Side-chain chemistry at a minibinder interface with a DUF4268 protein

A binder for this site on the DUF4268 domain-containing protein from Flavobacterium has to meet two kinds of chemistry at once. The target's strands and loops display aromatic and aliphatic side chains among lysines and acidic residues. Nonpolar groups generally benefit from being shielded from water, whereas charged groups are costly to bury without a partner.

The target sequence is: MNFSFEKPNHTFIRYETIENIEIYNQFLNWLKGEFDLYLMEESDSLKVYFPNGLFSVTLFSDNEKDLVIEIKIIGKTVKTANQMVLRIDTLYNHLHKVFYK

The starting design, a minibinder of 94 residues, is: SDDDDVTPEVVGNNVVFTYGKAKVPVPKSTVLDALKERRFKKVVAPLPDGSDLIIRILPDAPDDDPDDDATLMVAVSKKTNGKLRLLAVWWLKV

The predicted pose of the binder on its target:
């Protein structure tokens, strides 16, 4: 039985700023609601395992004023990764419309 | 020289994950059972600094490519004081 490990070729990483922890927690709640059919792990970060991929949202804090988040999306194919990128971007943009005037 | 690199290697009946000085064996049978049973597997290994290395083996969902090789996603994270940091991901073909 031959085991072969391949590094992911379809990884998308982006960093975004979020004004405060309350809005970050609301973003996580929206993500959990949008993807409630998938396996999730939540500690200091949210990981969602979707068909043929995963995404993670990790809180970074470089200073006291703004929070920086890392959104990482890994897909088995470029199509799978891009579809998830689009869904997450839609939620993030909606977050901005609702909470940032 | 990046000390945060995780490397998998097949050694006998195990997949051995090396992270710094730590070597964490995962039996091949654990990997094969995840694939056969279509079940997620988790291996937790304490590290000398008091953190944990967490190795998750997740069979892929079927896709629409019937000729696709059987694969699993392998995700390795480090848990320190309740904080979980993803270190590496691979597609494992069996």

All structures and outcomes are computed rather than measured, each effect coming from a comparison of predicted interfaces. Every round mutates the best design so far, called the template, and is judged against it.

Round 1 mutates leucine 86 to glutamate in the binder's seventh strand, where the leucine only grazes target Lys47. Predicted affinity is essentially unchanged, and the template stays. Glu86 forms salt bridges with target Lys47 and Lys72, but their benefit may be offset by the cost of drawing charged groups out of water.

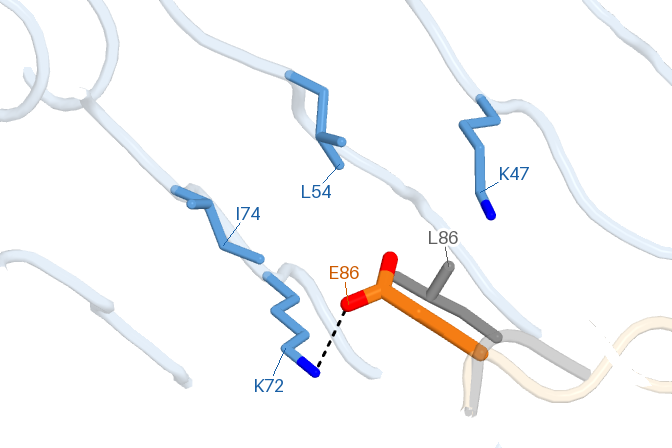
Leucine 86 to glutamate, with the old side chain in gray, the new one in orange, and target Lys47, Leu54, Lys72 and Ile74 in blue. Here and below, any dashes link polar atoms that lie close in one sampled model; a bond that most other predictions lack is treated as absent in the text.

Round 2 changes alanine 61 to glutamate, in a binder loop resting against target Pro51. The mutation is predicted to boost binding and enters the template. Glu61 keeps the proline contact, while binder Leu84 gains a backbone hydrogen bond to target Asp44 and binder Val89 reaches target Leu54. The glutamate forms no salt bridge, so its benefit may be indirect.

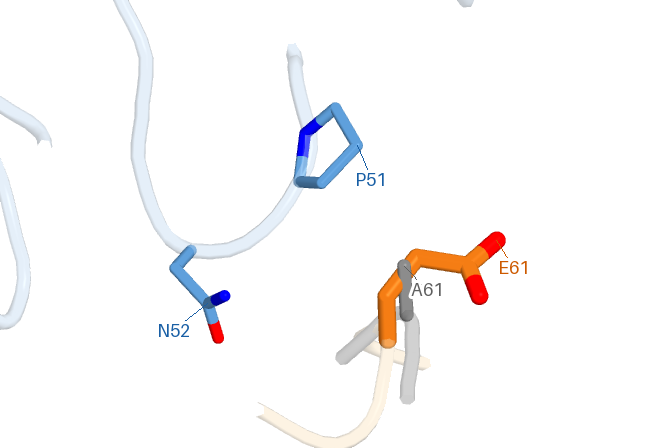
Alanine 61 to glutamate, beside target Pro51 and Asn52.

Round 3 combines phenylalanine 40 to tyrosine with leucine 84 to isoleucine. The phenylalanine, in a loop, brushes target Leu39, and the leucine, in strand 7, has the backbone hydrogen bond to target Asp44. Predicted affinity increases, and both mutations are kept. Tyr40 settles against Leu39, and Ile84 adds contact with target Glu41 and Ser43 and a backbone hydrogen bond to target Lys47. A closer fit at either position could be responsible.

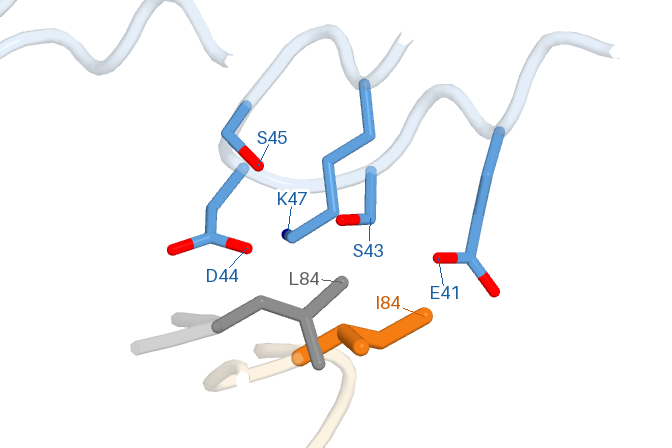
Leucine 84 to isoleucine, with target Glu41, Ser43, Asp44 and Lys47.

Round 4 takes valine 15 to leucine in strand 2 and leucine 92 to tyrosine in strand 7. Both original residues lie against target Phe3 and Phe5. The pair is predicted to diminish binding and is dropped. Tyr92 still touches both rings, but Leu15 loses Phe5. Larger side chains may fit this cluster poorly, although neither mutation can be blamed alone.

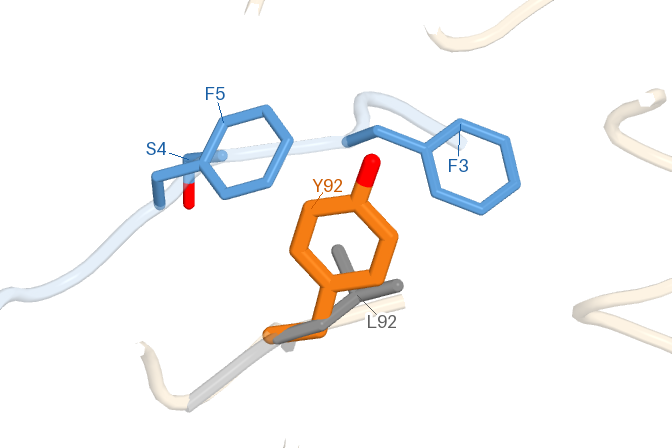
Leucine 92 to tyrosine, with target Phe3, Ser4 and Phe5.

In round 5, the mutation is leucine 58 to arginine, at a strand 5 position touching target Leu39 and Tyr49. Predicted affinity decreases sharply, so the leucine stays. Arg58 holds on to Tyr49 and hydrogen bonds to the backbone of target Phe50, but gives up Leu39. Other contacts also go, including that of binder Arg56 with Tyr49. A charged group probably suits this largely nonpolar patch badly.

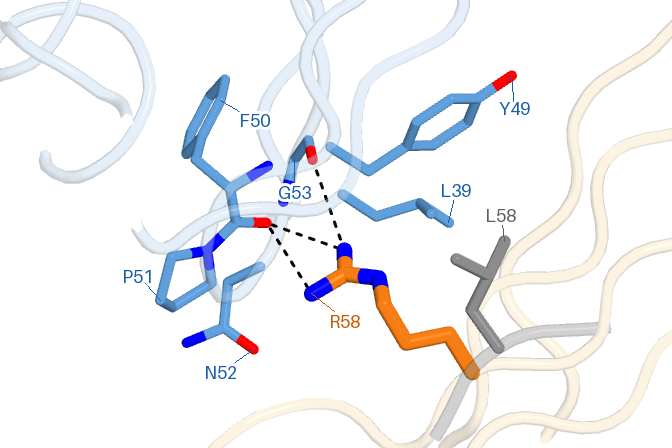
Leucine 58 to arginine, near target Leu39, Tyr49, Phe50 and Asn52.

Round 6 converts tryptophan 90 to phenylalanine in strand 7, where the indole lies along target Phe5, Glu6 and Lys7. Binding is predicted to stay much the same, and the template keeps tryptophan. The smaller ring loses Glu6 but retains the other partners, which suggests that it supplies most of the useful packing.

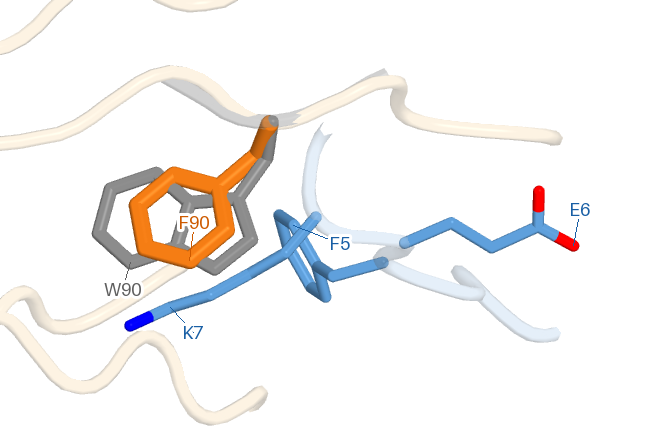
Tryptophan 90 to phenylalanine, alongside target Phe5, Glu6 and Lys7.

Round 7 pairs arginine 56 to leucine in strand 5 with alanine 75 to valine in strand 6. The arginine forms a salt bridge with target Glu41 and leans on target Tyr49, which the alanine scarcely reaches. Predicted affinity holds level, leaving the template as it is. Both new residues touch Tyr49, and Val75 also meets target Leu54, which binder Leu86 releases. Added nonpolar contact may roughly balance the lost interactions.

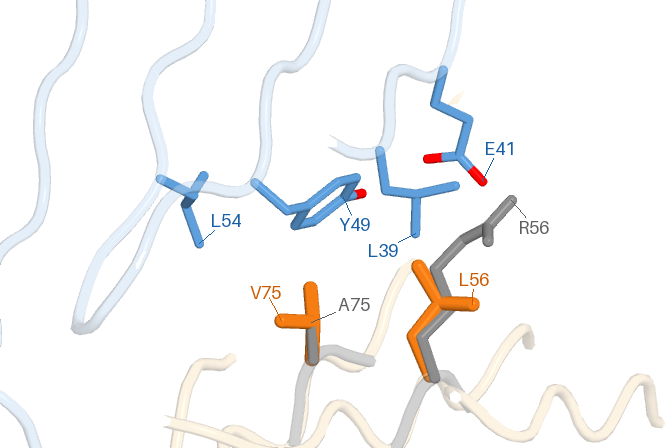
Arginine 56 to leucine and alanine 75 to valine, with target Leu39, Glu41, Tyr49 and Leu54.

Round 8 mutates lysine 28 to arginine in the binder's first helix, where the lysine rests on target Phe3. No appreciable change in binding is predicted, and the mutation is set aside. Arg28 contacts target Met1 instead, apparently an even trade.

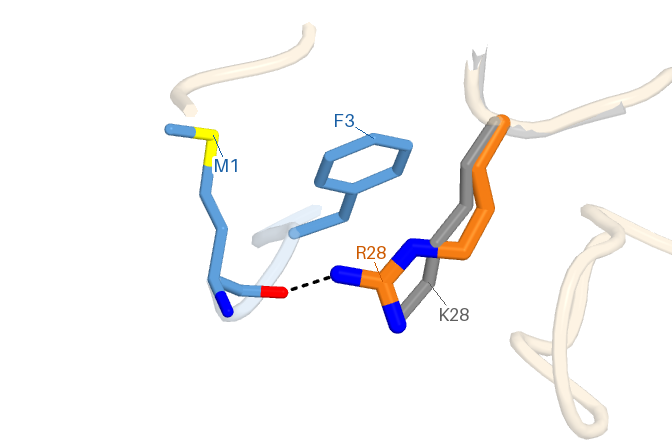
Lysine 28 to arginine, with target Met1 and Phe3.

Round 9 changes valine 31 to phenylalanine in that helix and leucine 72 to alanine in strand 6. The valine touches target Phe3, while the leucine has no persistent target contact. Together they are predicted to boost binding, and both join the template. Phe31 lies against Phe3, Ala72 still lacks a steady partner, and binder Asp60 and Ile84 lose hydrogen bonds to the target. Aromatic pairing may help, perhaps with the alanine making room inside the binder, but the effects cannot be separated.

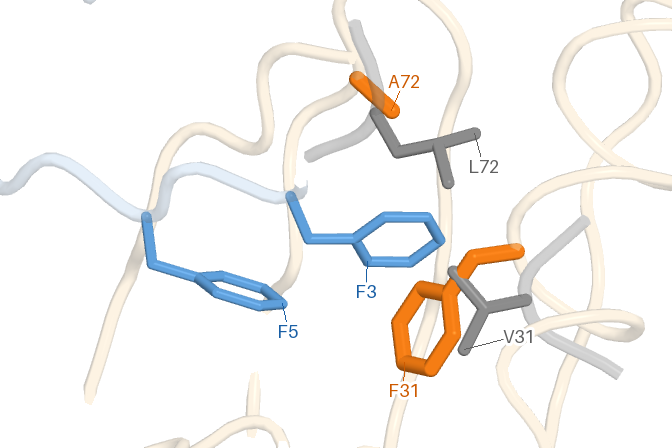
Valine 31 to phenylalanine and leucine 72 to alanine, with target Phe3 and Phe5.

Round 10 brings together arginine 56 to leucine, aspartate 60 to leucine and leucine 86 to glutamate. In the template, Arg56 engages target Glu41 and Tyr49, and Leu86 touches target Leu54. The loop residue Asp60 contacts target Asn52 and pairs with the charge of target Lys76. Predicted affinity increases, and all three are carried forward.

Leu56 now covers target Leu39 and Tyr49, Leu60 lies against Asn52 and Lys76, and Glu86 forms salt bridges with target Lys47 and Lys72. Binder Glu61 gains backbone hydrogen bonds to Asn52 and Lys76, and binder Asp63 takes up a salt bridge with that lysine. Since Leu56 and Glu86 each appear in an earlier neutral round, the rearranged loop is a plausible cause, though the combination or the altered template could also matter.

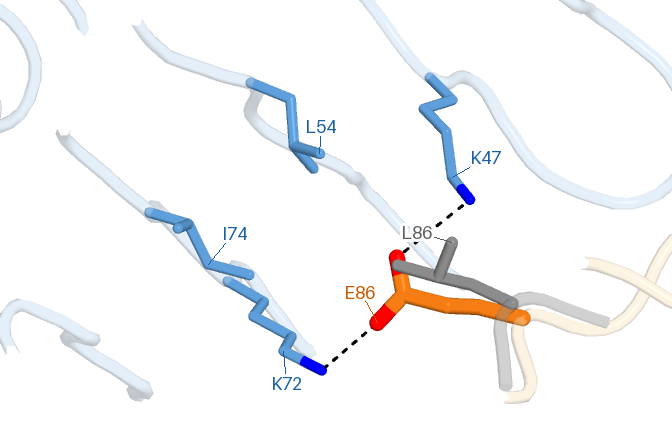
Leucine 86 to glutamate, among target Lys47, Leu54, Lys72 and Ile74.

Round 11 mutates leucine 56 to arginine and leucine 58 to phenylalanine. Both leucines contact target Tyr49, and Leu56 also touches target Leu39. Predicted affinity decreases, and neither mutation is adopted. Arg56 recovers its salt bridge with target Glu41, and Phe58 spans Leu39 and Tyr49, but binder Met73, Lys83 and Ile84 each lose target contact. The two larger residues may crowd their neighbors.

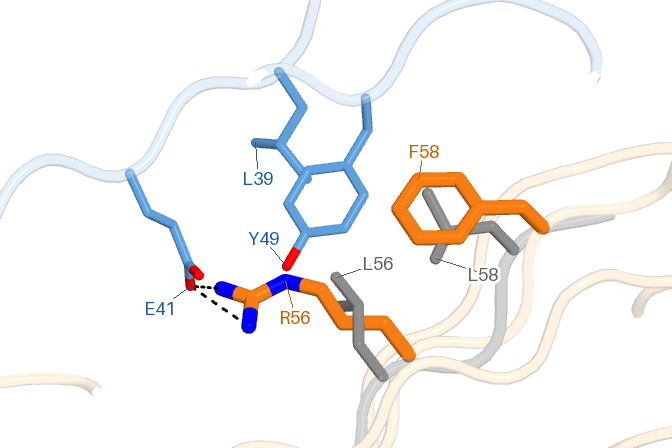
Leucine 56 to arginine and leucine 58 to phenylalanine, with target Leu39, Glu41 and Tyr49.

Round 12 takes isoleucine 84 to methionine, at a position that meets target Ser43 through packing and a backbone hydrogen bond. Predicted binding hardly moves, so isoleucine remains. Met84 preserves both interactions, which seem to depend little on the shape of the side chain.

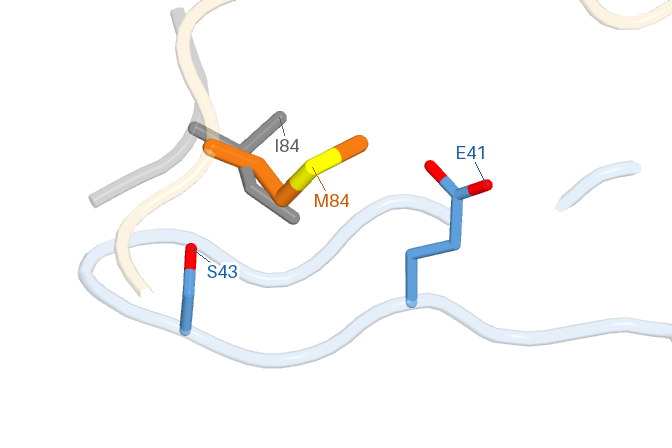
Isoleucine 84 to methionine, near target Glu41 and Ser43.

Round 13 converts methionine 73 to histidine in strand 6, where the methionine stretches across target Tyr49, Gly53 and Leu54. This is predicted to diminish binding greatly and is discarded. His73 keeps only Leu54, and binder Val89 loses target Ile74. A rigid, polar ring probably cannot follow this surface as the flexible methionine does.

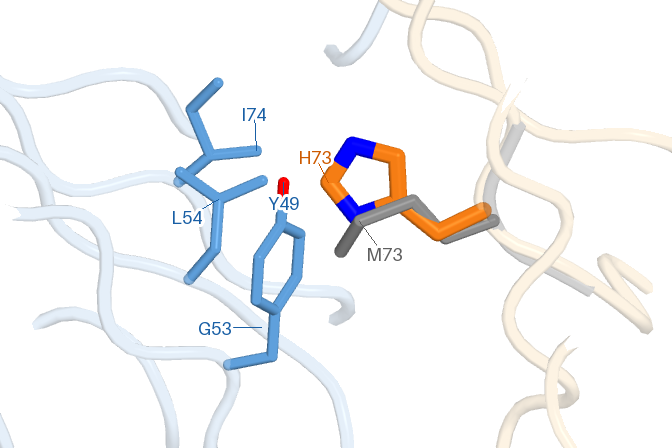
Methionine 73 to histidine, with target Tyr49, Gly53, Leu54 and Ile74.

Round 14 makes the single mutation alanine 75 to valine, where the alanine is only just in reach of target Tyr49. Predicted affinity increases, and valine enters the template. Val75 packs against Tyr49, although binder Met73 loses that ring and binder Val89 loses target Leu54. The extra methyl groups likely fill space beside the tyrosine. The neutral result in round 7 suggests that this benefit depends on the surrounding sequence.

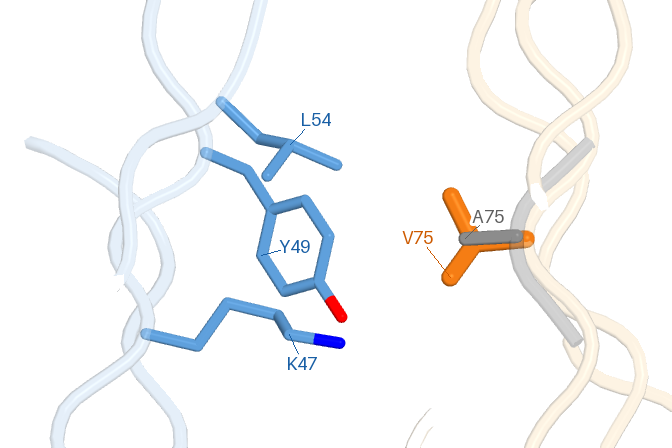
Alanine 75 to valine, with target Lys47, Tyr49 and Leu54.

Round 15 couples tyrosine 40 to isoleucine with valine 89 to tyrosine. Tyr40 rests on target Leu39, and Val89, in strand 7, touches target Pro8 and Ile74. A large decrease in predicted affinity follows, and the template is retained. Ile40 makes only glancing contact with Leu39, whereas Tyr89 keeps the valine's partners and adds target Leu54. Poorer coverage of Leu39, crowding by the new ring, or both could explain the loss.

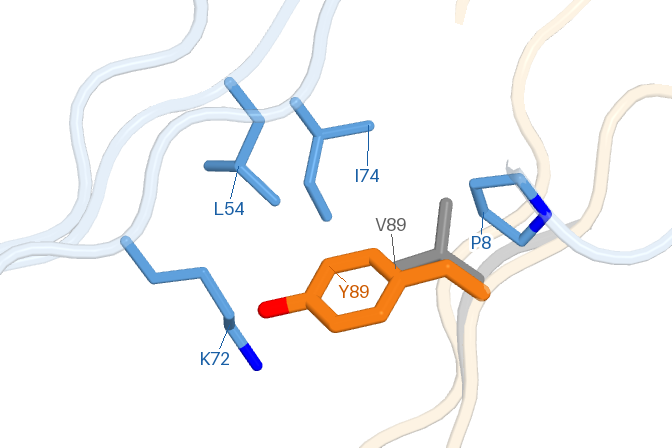
Valine 89 to tyrosine, among target Pro8, Leu54, Lys72 and Ile74.

Round 16 changes aspartate 63 to leucine and leucine 92 to glutamine. The loop aspartate forms a salt bridge with target Lys76 and touches target Thr77, while Leu92 sits against target Phe3 and Phe5. The pair is predicted to diminish binding and is not kept. Leu63 touches Lys76 without pairing its charge, and Gln92 places a polar amide against both rings. Either mismatch could be costly.

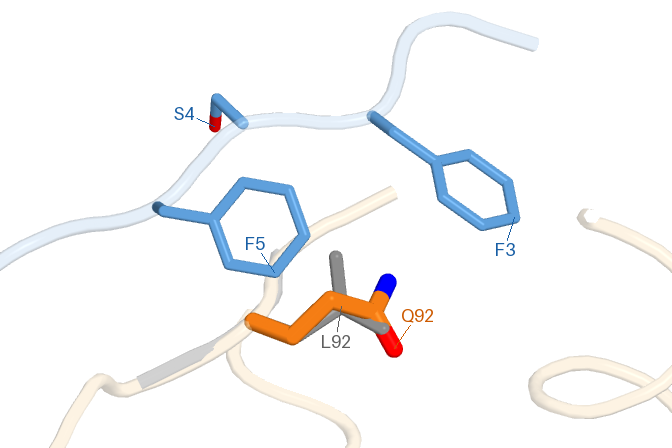
Leucine 92 to glutamine, beside target Phe3, Ser4 and Phe5.

Round 17 mutates leucine 58 to phenylalanine alone, with the leucine touching target Tyr49. Predicted affinity is about the same, and leucine stays. Phe58 reaches target Leu39 as well as Tyr49, so the position seems to tolerate a larger nonpolar group. This points to Arg56, or its pairing with Phe58, as the liability in round 11, although the templates differ at position 75.

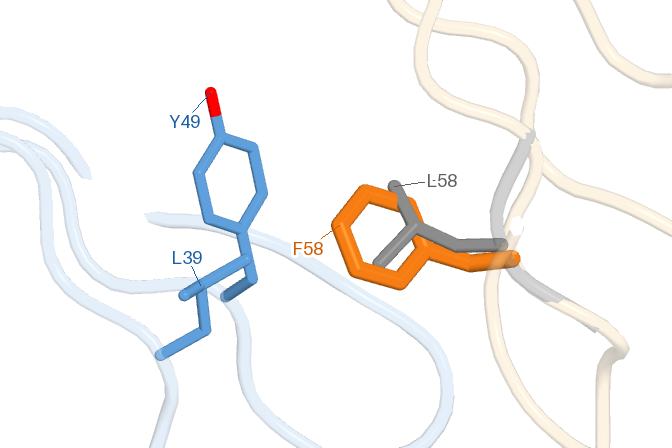
Leucine 58 to phenylalanine, with target Leu39 and Tyr49.

Round 18 takes aspartate 63 to histidine, replacing the residue that pairs with target Lys76 and touches target Thr77. Predicted affinity decreases, so the aspartate is retained. His63 merely skims target Asn52 and Lys76, and binder Glu61 loses its backbone hydrogen bond to the lysine. In keeping with round 16, the negative charge probably helps hold this loop against the target.

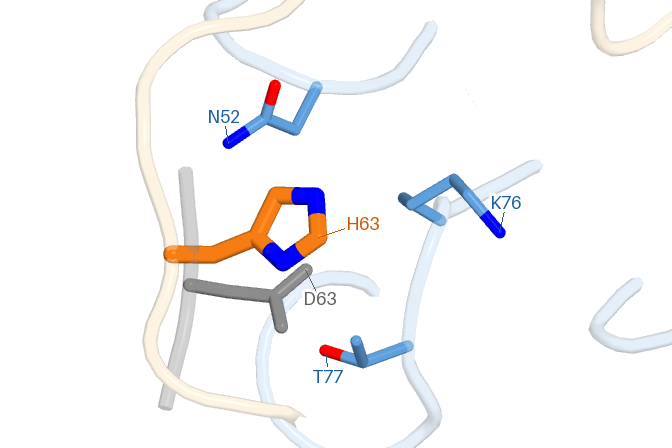
Aspartate 63 to histidine, near target Asn52, Lys76 and Thr77.

The best design overall is the template produced in round 14. It differs from the start by Phe31, Tyr40, Leu56, Leu60, Glu61, Ala72, Val75, Ile84 and Glu86. Its predicted binding is far better than that of the starting design, and its interface is modelled with confidence.

Its sequence is: SDDDDVTPEVVGNNVVFTYGKAKVPVPKSTFLDALKERRYKKVVAPLPDGSDLIILILPLEPDDDPDDDATAMVVVSKKTNGKIRELAVWWLKV

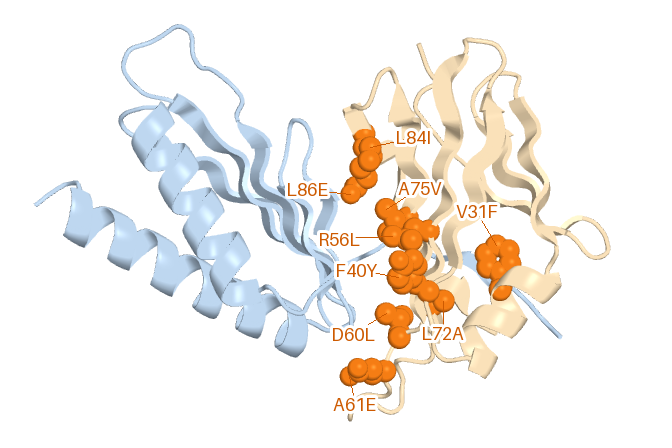
The whole final complex, with the target in pale blue, the binder in pale orange, and side chains that differ from the start as orange spheres.

The predictions favor a binder that pairs a strand with the target's N-terminal segment, through backbone hydrogen bonds from binder Trp91 and Lys93 to target Glu6 and Ser4, and that surrounds target Phe3 and Phe5 with nonpolar groups. Binder Val15, Phe31 and Leu92 contribute to this cluster, and either tryptophan or phenylalanine serves at position 90. Around target Leu39, Tyr49 and Leu54, the favored binder residues are tyrosine at 40, leucine at 56, leucine or phenylalanine at 58, methionine at 73 and valine at 75. Target Lys76 is best met by an acidic loop that includes Glu61 and Asp63, with Leu60 packed alongside.

The predictions weigh most clearly against arginine at binder position 58 and histidine at 73, and also against removing the charge at 63. Extra bulk at 15 or 89, a polar group at 92 and isoleucine at 40 are suspect, though each appears only in a paired mutation. An added salt bridge does not by itself ensure higher predicted affinity, and what the models favor is closely fitted nonpolar packing, with acidic side chains placed where the target offers lysines.